Researcher: The target is an OmpR/PhoB-type domain-containing protein from Hyphomicrobiales: MHTLEERVRQLEEILAPSSVDIPVEWGLTITEKRVYACLASRAMASKAMIFQSLYSDQLEEPDPRIIDVFVCKLRKKLKPFGIAIATVRGEGYAL

The starting binder is an antibody Fv: VH: QVQLVQSGAEVKKPGASVKVSCKAFGVIPTYSAVHWVRQAPGQGLEWVGWISTSEGMTNYAQKFQGRVTMTRDTSISTAYMELSRLRSDDTAVYYCARPRGYLAGLAIWGQGTMVTVSS VL: DIQMTQSPSSVSASVGDRVTIACRASESIGSSLNWYQQRPGKAPQLLIYAADILQSGVPSRFSGSGSGTDFTLTINSLQPEDFATYYCQQSYGLPFTFGGGTKLEIK

This is the structural model for those sequences.
Amino acid sequence: MHTLEERVRQLEEILAPSSVDIPVEWGLTITEKRVYACLASRAMASKAMIFQSLYSDQLEEPDPRIIDVFVCKLRKKLKPFGIAIATVRGEGYAL
Amino acid sequence: QVQLVQSGAEVKKPGASVKVSCKAFGVIPTYSAVHWVRQAPGQGLEWVGWISTSEGMTNYAQKFQGRVTMTRDTSISTAYMELSRLRSDDTAVYYCARPRGYLAGLAIWGQGTMVTVSS
Amino acid sequence: DIQMTQSPSSVSASVGDRVTIACRASESIGSSLNWYQQRPGKAPQLLIYAADILQSGVPSRFSGSGSGTDFTLTINSLQPEDFATYYCQQSYGLPFTFGGGTKLEIK
């Protein structure tokens, strides 16, 4: 028998995505967590979408190619946990 | 646990269209995708495409571009694959499949829908 | 598109045998390689994902190895239920692509 709290949590996940669980054992940096959360909150995220999620409020923007570096790092760290990031050629990345 | 139940077998003539449904039962993550895979009799597996259930974004294998349309209705947890201008070599079992959560691999499969195209 | 070449196309073996099946990608796919088992008349079932992680409920006699372009599925001590067709599939990039399959038959 599920608790009422558990049932409410399940409904919130179905109706409105609000947060992404990122286990500590994944060893993600703050920036990597932000990239993962962007990918997990959408079906596909373009490099521009990911870049904007990281740097939208900064006066000096890094080279957009840094997104590929973060995805590479995420792939390495997530591989032992069975999570894959697919490349959508010419568009972006997807979980 | 998520289960995928597909619509029943279809017999079509060349030139017609077919629309296969795939209904999900169980807890479905908002940002998940449904993949479509087909298998001609005695042949291997062939990826047709996928659709995101939350945003309706699609990606199709080049072979099917222009003939396949994937849609979904989130209110009834159902994905659809429509294949138009059918020809005899489209005869196959069509599967819907999805990963479990964000884990790699297609862990959850529908039972398959046989589509037969004959004159 | 990433081409997946699977070998052999068929193999005959006896219960208790050890069998290996190879899969080669046309370009590096890291560890984004999955293995499926398909029994006649049934939908495919995931065996191994991310090259070497066993899907829940899969017996430990199955194992996967490899990275980059060359991958292997190994079945130790074959059981009667293992006679089926096996497919590899890359999930590194869209479109996803499958190997041609390996039919494992009883000798």

Its heavy and light chains are HC and LC, each numbered sequentially. How does it sit on the target?

Modeller: It has no reliably predicted placement. Every structure here, and every verdict on whether binding rises, falls or holds, is computed rather than measured. Each mutant is compared with the parent sequence, meaning the best design up to that point.

Researcher: Is the HC P99R mutant, in CDR-H3, worth pursuing for binding?

Modeller: Yes, it is predicted to bind better, and it becomes the parent sequence. The uncertain starting pose leaves Pro99 with no contacts to compare, but Arg99 hydrogen-bonds to the backbone of target Leu95. A long side chain that donates hydrogen bonds plausibly helps anchor the loop, though removing proline's backbone constraint may also contribute.

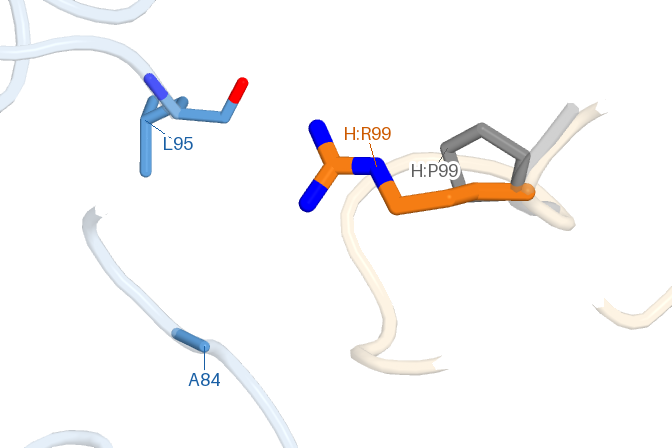
HC P99R is shown with the old side chain in gray, the new one in orange, and target Ala84 and Leu95 in blue. Each close-up shows one of several predicted models, with close polar atoms joined by dashes; the text goes by what most predictions agree on, which may be fewer bonds.

Researcher: Is LC S91D, in CDR-L3, expected to increase affinity?

Modeller: Yes, an increase is expected, and the mutation is kept. Serine and aspartate both only graze target Ala84, Ile85 and Ala86, so the contacts don't explain the gain.

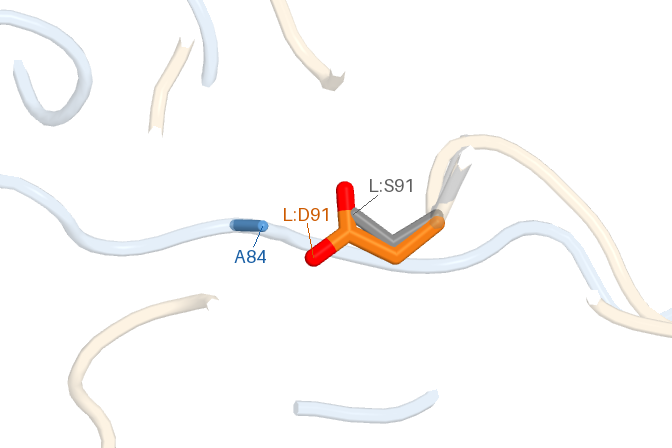
LC S91D is shown with target Ala84.

Researcher: How would you classify the effect on binding of HC L103D, in CDR-H3?

Modeller: Greatly decreased, in the prediction, so Leu103 stays. The leucine rests against target Gly82, whereas aspartate only brushes target Phe81 and Gly82. Elsewhere, HC Glu55 stops packing against target Ala43. Glycine leaves its backbone exposed, and a nonpolar side chain probably covers that surface better than a charge that prefers water.

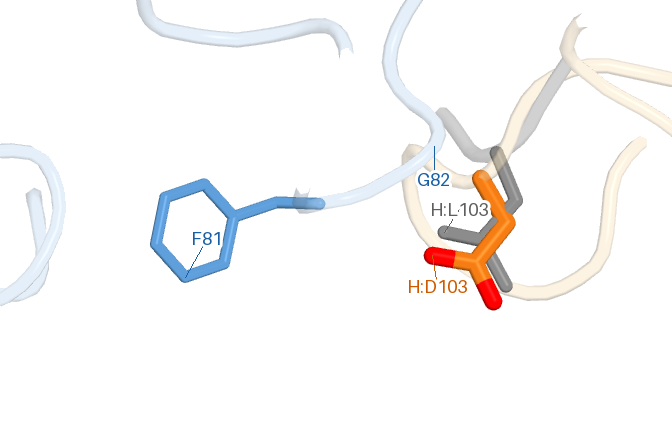
HC L103D is shown with target Phe81 and Gly82.

Researcher: Is LC Y92I, in CDR-L3, likely to strengthen binding?

Modeller: No, it is predicted to weaken it severely, and is dropped. Tyr92 lies against target Arg75, while its backbone hydrogen-bonds to that arginine and to the backbone of target Thr87. With isoleucine, the complex has no dependable pose. Branching right next to the main chain may disturb the loop shape those bonds need.

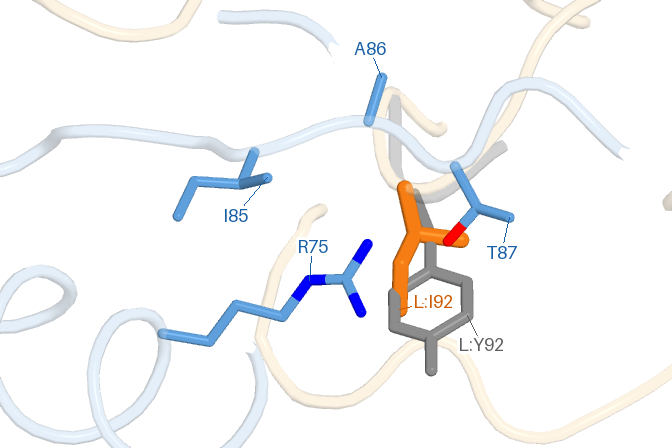
LC Y92I is shown with target Arg75, Ile85, Ala86 and Thr87.

Researcher: Is HC Y31R, in CDR-H1, worth pursuing?

Modeller: Yes, modelled binding improves, and it joins the parent sequence. Tyr31 sits against target Ser41 and Arg42. Arg31 keeps the Ser41 contact and hydrogen-bonds to the backbone of target Ala40, near the end of a helix, where free carbonyls often suit a positive donor. A salt bridge also appears between LC Glu27 and target Arg89, so the benefit may not be entirely local.

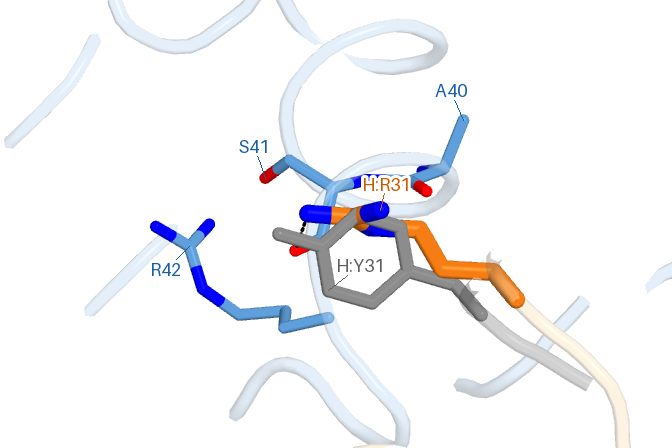
HC Y31R is shown with target Ala40, Ser41 and Arg42.

Researcher: Should we expect higher affinity from LC S31Y, in CDR-L1?

Modeller: No, little change is expected, so Ser31 remains. Both residues pack against target Lys79, and the larger ring apparently adds little to what serine provides.

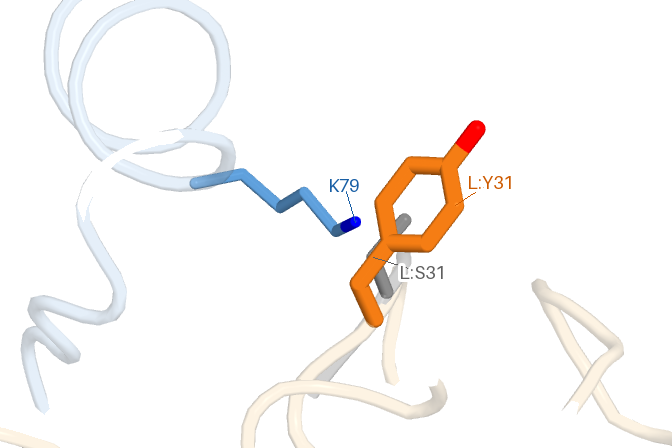
LC S31Y is shown with target Lys79.

Researcher: With LC I53V, in CDR-L2, is binding increased, decreased or unchanged?

Modeller: Sharply decreased, as computed, and Ile53 is retained. The isoleucine only skims target Lys79, Pro80, Phe81 and Gly82, yet the valine mutant cannot be placed with confidence. Such light contacts don't account for so large an effect from losing one carbon.

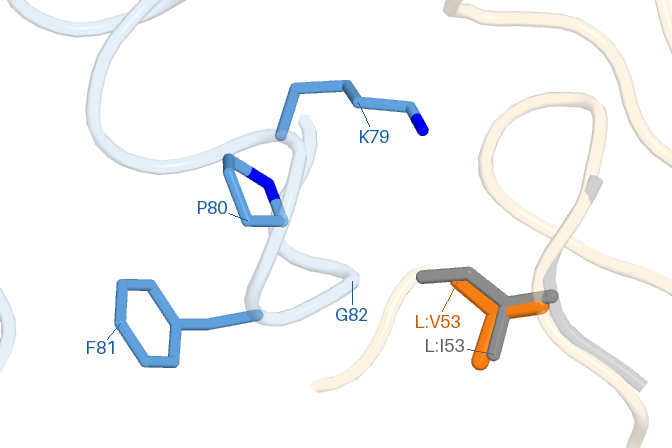
LC I53V is shown with target Lys79, Pro80, Phe81 and Gly82.

Researcher: Is LC A50I, in the same loop, likely to tighten binding?

Modeller: No, weaker binding is predicted, so Ala50 stays. Alanine scarcely reaches target Lys79 and Gly82, while isoleucine packs against both and against target Ala84. However, target Lys79 gains a hydrogen bond from LC Ser31 and loses its salt bridge with LC Asp52. The added bulk seems to cost a charge pair worth more than the new contacts.

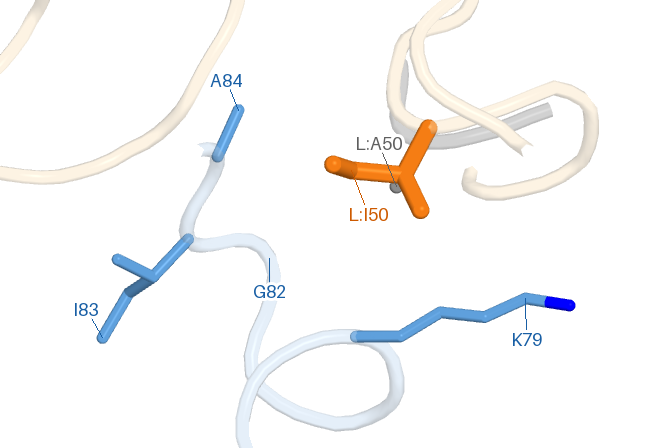
LC A50I is shown with target Lys79, Gly82, Ile83 and Ala84.

Researcher: Is the LC I53L mutant worth taking further?

Modeller: Not for binding, which is predicted to be about the same, so the parent sequence stands. Leucine makes the same glancing contacts as isoleucine along target Lys79 to Gly82. Since valine fares so much worse, side-chain size may matter more here than the exact branching.

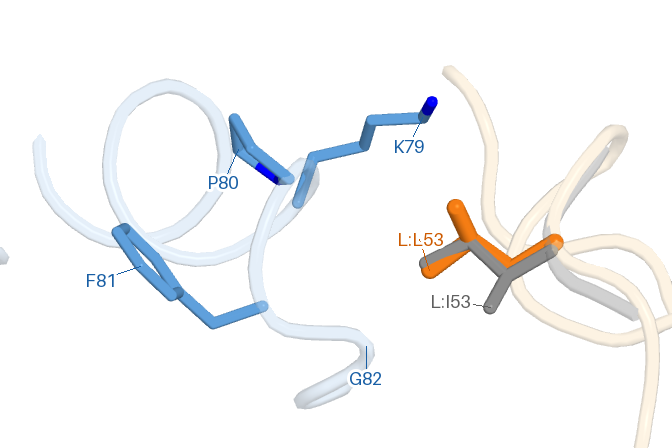
LC I53L is shown with target Lys79, Pro80, Phe81 and Gly82.

Researcher: Is LC G93E, in CDR-L3, expected to raise affinity?

Modeller: Yes, a rise is expected, and the mutation is carried forward. Gly93 hardly meets target Thr87. Glu93 packs against it and forms a salt bridge with target Arg89, in the loop just past that strand. Glutamate appears to supply both the reach and the complementary charge for this spot.

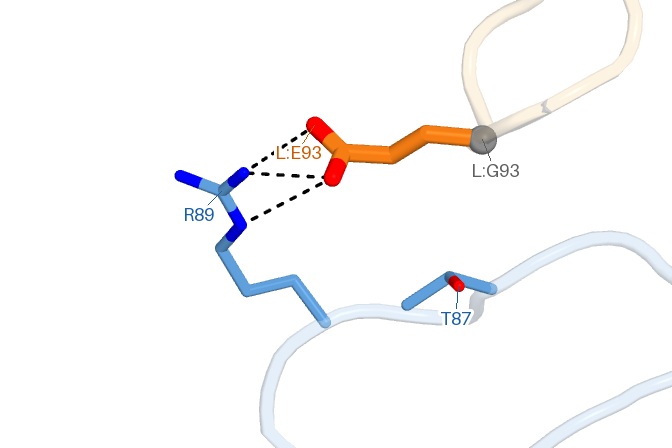
LC G93E is shown with target Thr87 and Arg89.

Researcher: How would you class the effect of HC A104K, in CDR-H3?

Modeller: As a large predicted decrease in binding, so it is discarded. Ala104 makes a main-chain hydrogen bond with the backbone of target Gly82, and with lysine no trustworthy pose emerges. That bond needs the two backbones close together, which may leave no room for a long, charged side chain.

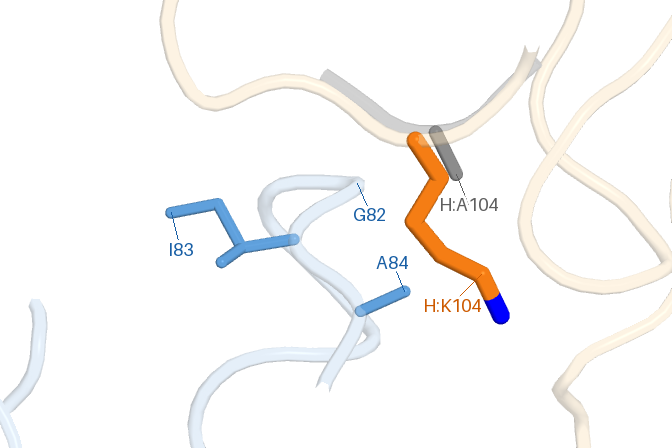
HC A104K is shown with target Gly82, Ile83 and Ala84.

Researcher: Is LC Y92F likely to strengthen binding?

Modeller: No, it is predicted to be neutral, and Tyr92 stays. Phenylalanine preserves the packing against target Arg75 and the backbone hydrogen bonds to target Arg75 and Thr87. The tyrosine hydroxyl therefore looks dispensable.

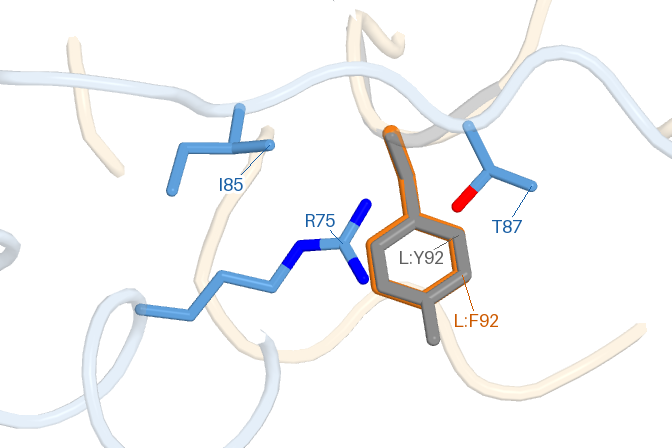
LC Y92F is shown with target Arg75, Ile85 and Thr87.

Researcher: Is LC L94Y, also in CDR-L3, worth pursuing?

Modeller: Not for binding, which is essentially unchanged in the model, so Leu94 remains. Either residue bonds backbone to backbone with target Thr87 and lies against target Val88. Tyrosine adds packing with target Ala86, and LC Glu93 now also packs against target Arg89. These extras bring no evident benefit, suggesting that the shared contacts matter most.

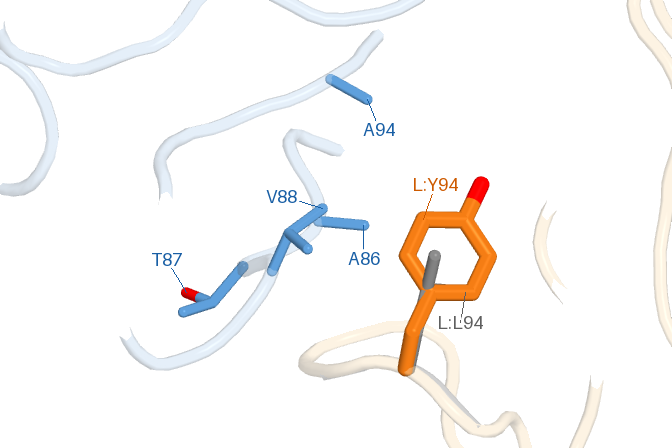
LC L94Y is shown with target Ala86, Thr87, Val88 and Ala94.

Researcher: Is HC N59S, in CDR-H2, expected to increase affinity?

Modeller: No, no real change is expected, and it is not adopted. Asn59 just grazes target Val88, and serine has no consistent contact with the target. The position seems peripheral, with little to lose by shortening it.

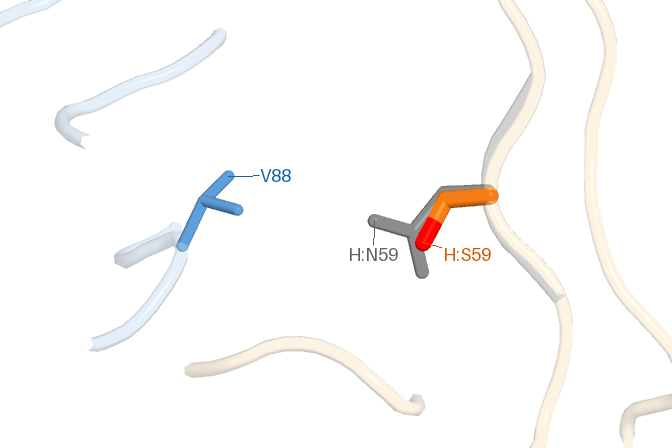
HC N59S is shown with target Val88.

Researcher: Does LC E93R leave binding increased, decreased or unchanged?

Modeller: Greatly decreased, by prediction, so Glu93 is kept. Arginine still rests against target Thr87, but the salt bridge to target Arg89 is gone. Reversing the charge probably turns attraction into repulsion, which supports charge as the reason glutamate improves on glycine.

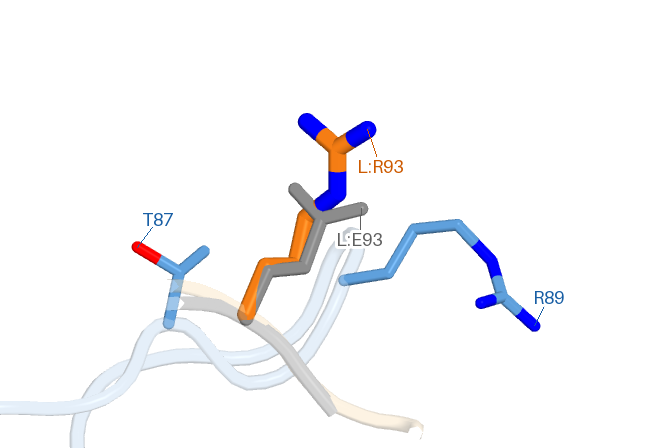
LC E93R is shown with target Thr87 and Arg89.

Researcher: Is LC D52A, in CDR-L2, likely to make binding stronger?

Modeller: No, it is predicted to weaken it, and Asp52 stays. The aspartate forms a salt bridge with target Lys79, while alanine makes no lasting contact with the target. Losing that charge pair is the likely cost, as with LC A50I.

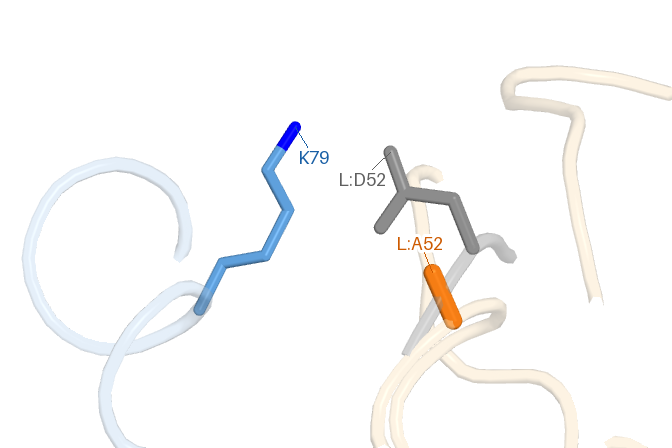
LC D52A is shown with target Lys79.

Researcher: Is the LC D52S mutant worth pursuing?

Modeller: No, it is also predicted to bind worse, so the parent sequence holds. Serine brushes target Lys79 but cannot replace the salt bridge. Polarity alone appears insufficient without the negative charge.

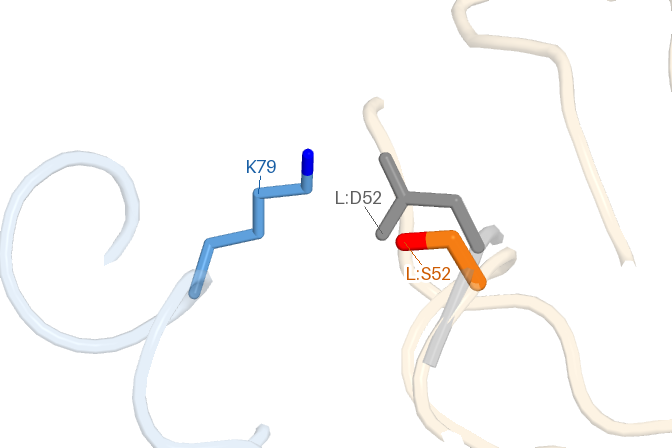
LC D52S is shown with target Lys79.

Researcher: Is LC Y92R expected to improve affinity?

Modeller: No, about the same affinity is expected, and Tyr92 is retained. Like tyrosine, arginine packs against target Arg75 and pairs its backbone with that of target Thr87. It loses the hydrogen bond to target Arg75 and brings a like charge close to it, without an evident net penalty. Tyrosine, phenylalanine and arginine are all unbranched at the beta carbon, unlike isoleucine, so that shape may matter more than an aromatic ring.

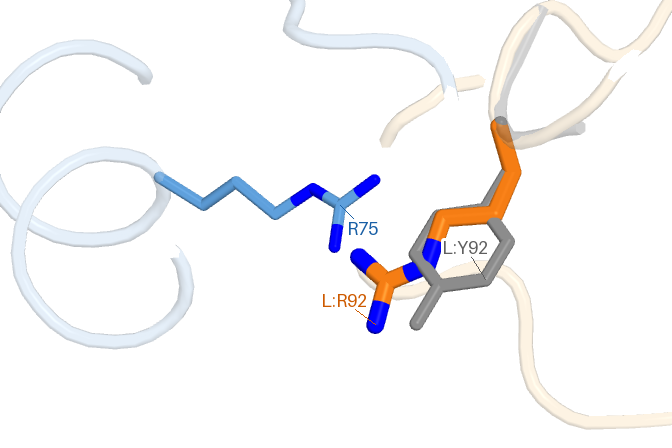
LC Y92R is shown with target Arg75, with the old binder laid onto the new pose.

Researcher: Which design ranks highest overall?

Modeller: The one carrying HC Y31R and P99R with LC S91D and G93E: VH: QVQLVQSGAEVKKPGASVKVSCKAFGVIPTRSAVHWVRQAPGQGLEWVGWISTSEGMTNYAQKFQGRVTMTRDTSISTAYMELSRLRSDDTAVYYCARRRGYLAGLAIWGQGTMVTVSS VL: DIQMTQSPSSVSASVGDRVTIACRASESIGSSLNWYQQRPGKAPQLLIYAADILQSGVPSRFSGSGSGTDFTLTINSLQPEDFATYYCQQDYELPFTFGGGTKLEIK

It is predicted to bind far better than the start, and its interface is modelled with confidence.

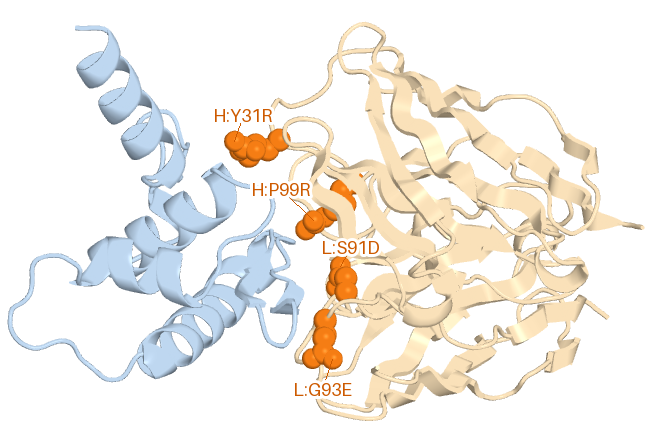
The whole final complex is shown with the target in pale blue, the binder in pale orange and the side chains that differ from the start as orange spheres.

Researcher: What does this target want from a binder?

Modeller: The predictions favor backbone hydrogen bonds supported by well-placed charges. LC Tyr92 and Leu94 pair with the target's strand at Thr87, with LC Phe96 against target Ala86. Acidic side chains meet the target's basic ones, LC Asp52 at Lys79 and LC Glu27 and Glu93 at Arg89. Aspartate is also preferred at LC 91, for unclear reasons.

On the heavy chain, the predictions favor arginines at 31 and 99 to reach the target's backbone around Ala40 and Leu95, residues that HC Tyr102 also contacts. Target Gly82 suits a nonpolar residue at HC 103 and probably a small one at HC 104. HC Trp50, Glu55 and Met57 and LC Tyr49 add packing, though no mutant tests them.

The predictions argue against aspartate at HC 103, lysine at HC 104, a positive charge at LC 93 and losing the acid at LC 52. They also disfavor added bulk at LC 50, a smaller residue at LC 53 and beta-branching at LC 92. Larger rings at LC 31 and 94 are tolerated but offer no predicted gain, so keeping the salt bridges and backbone pairing comes before adding contact.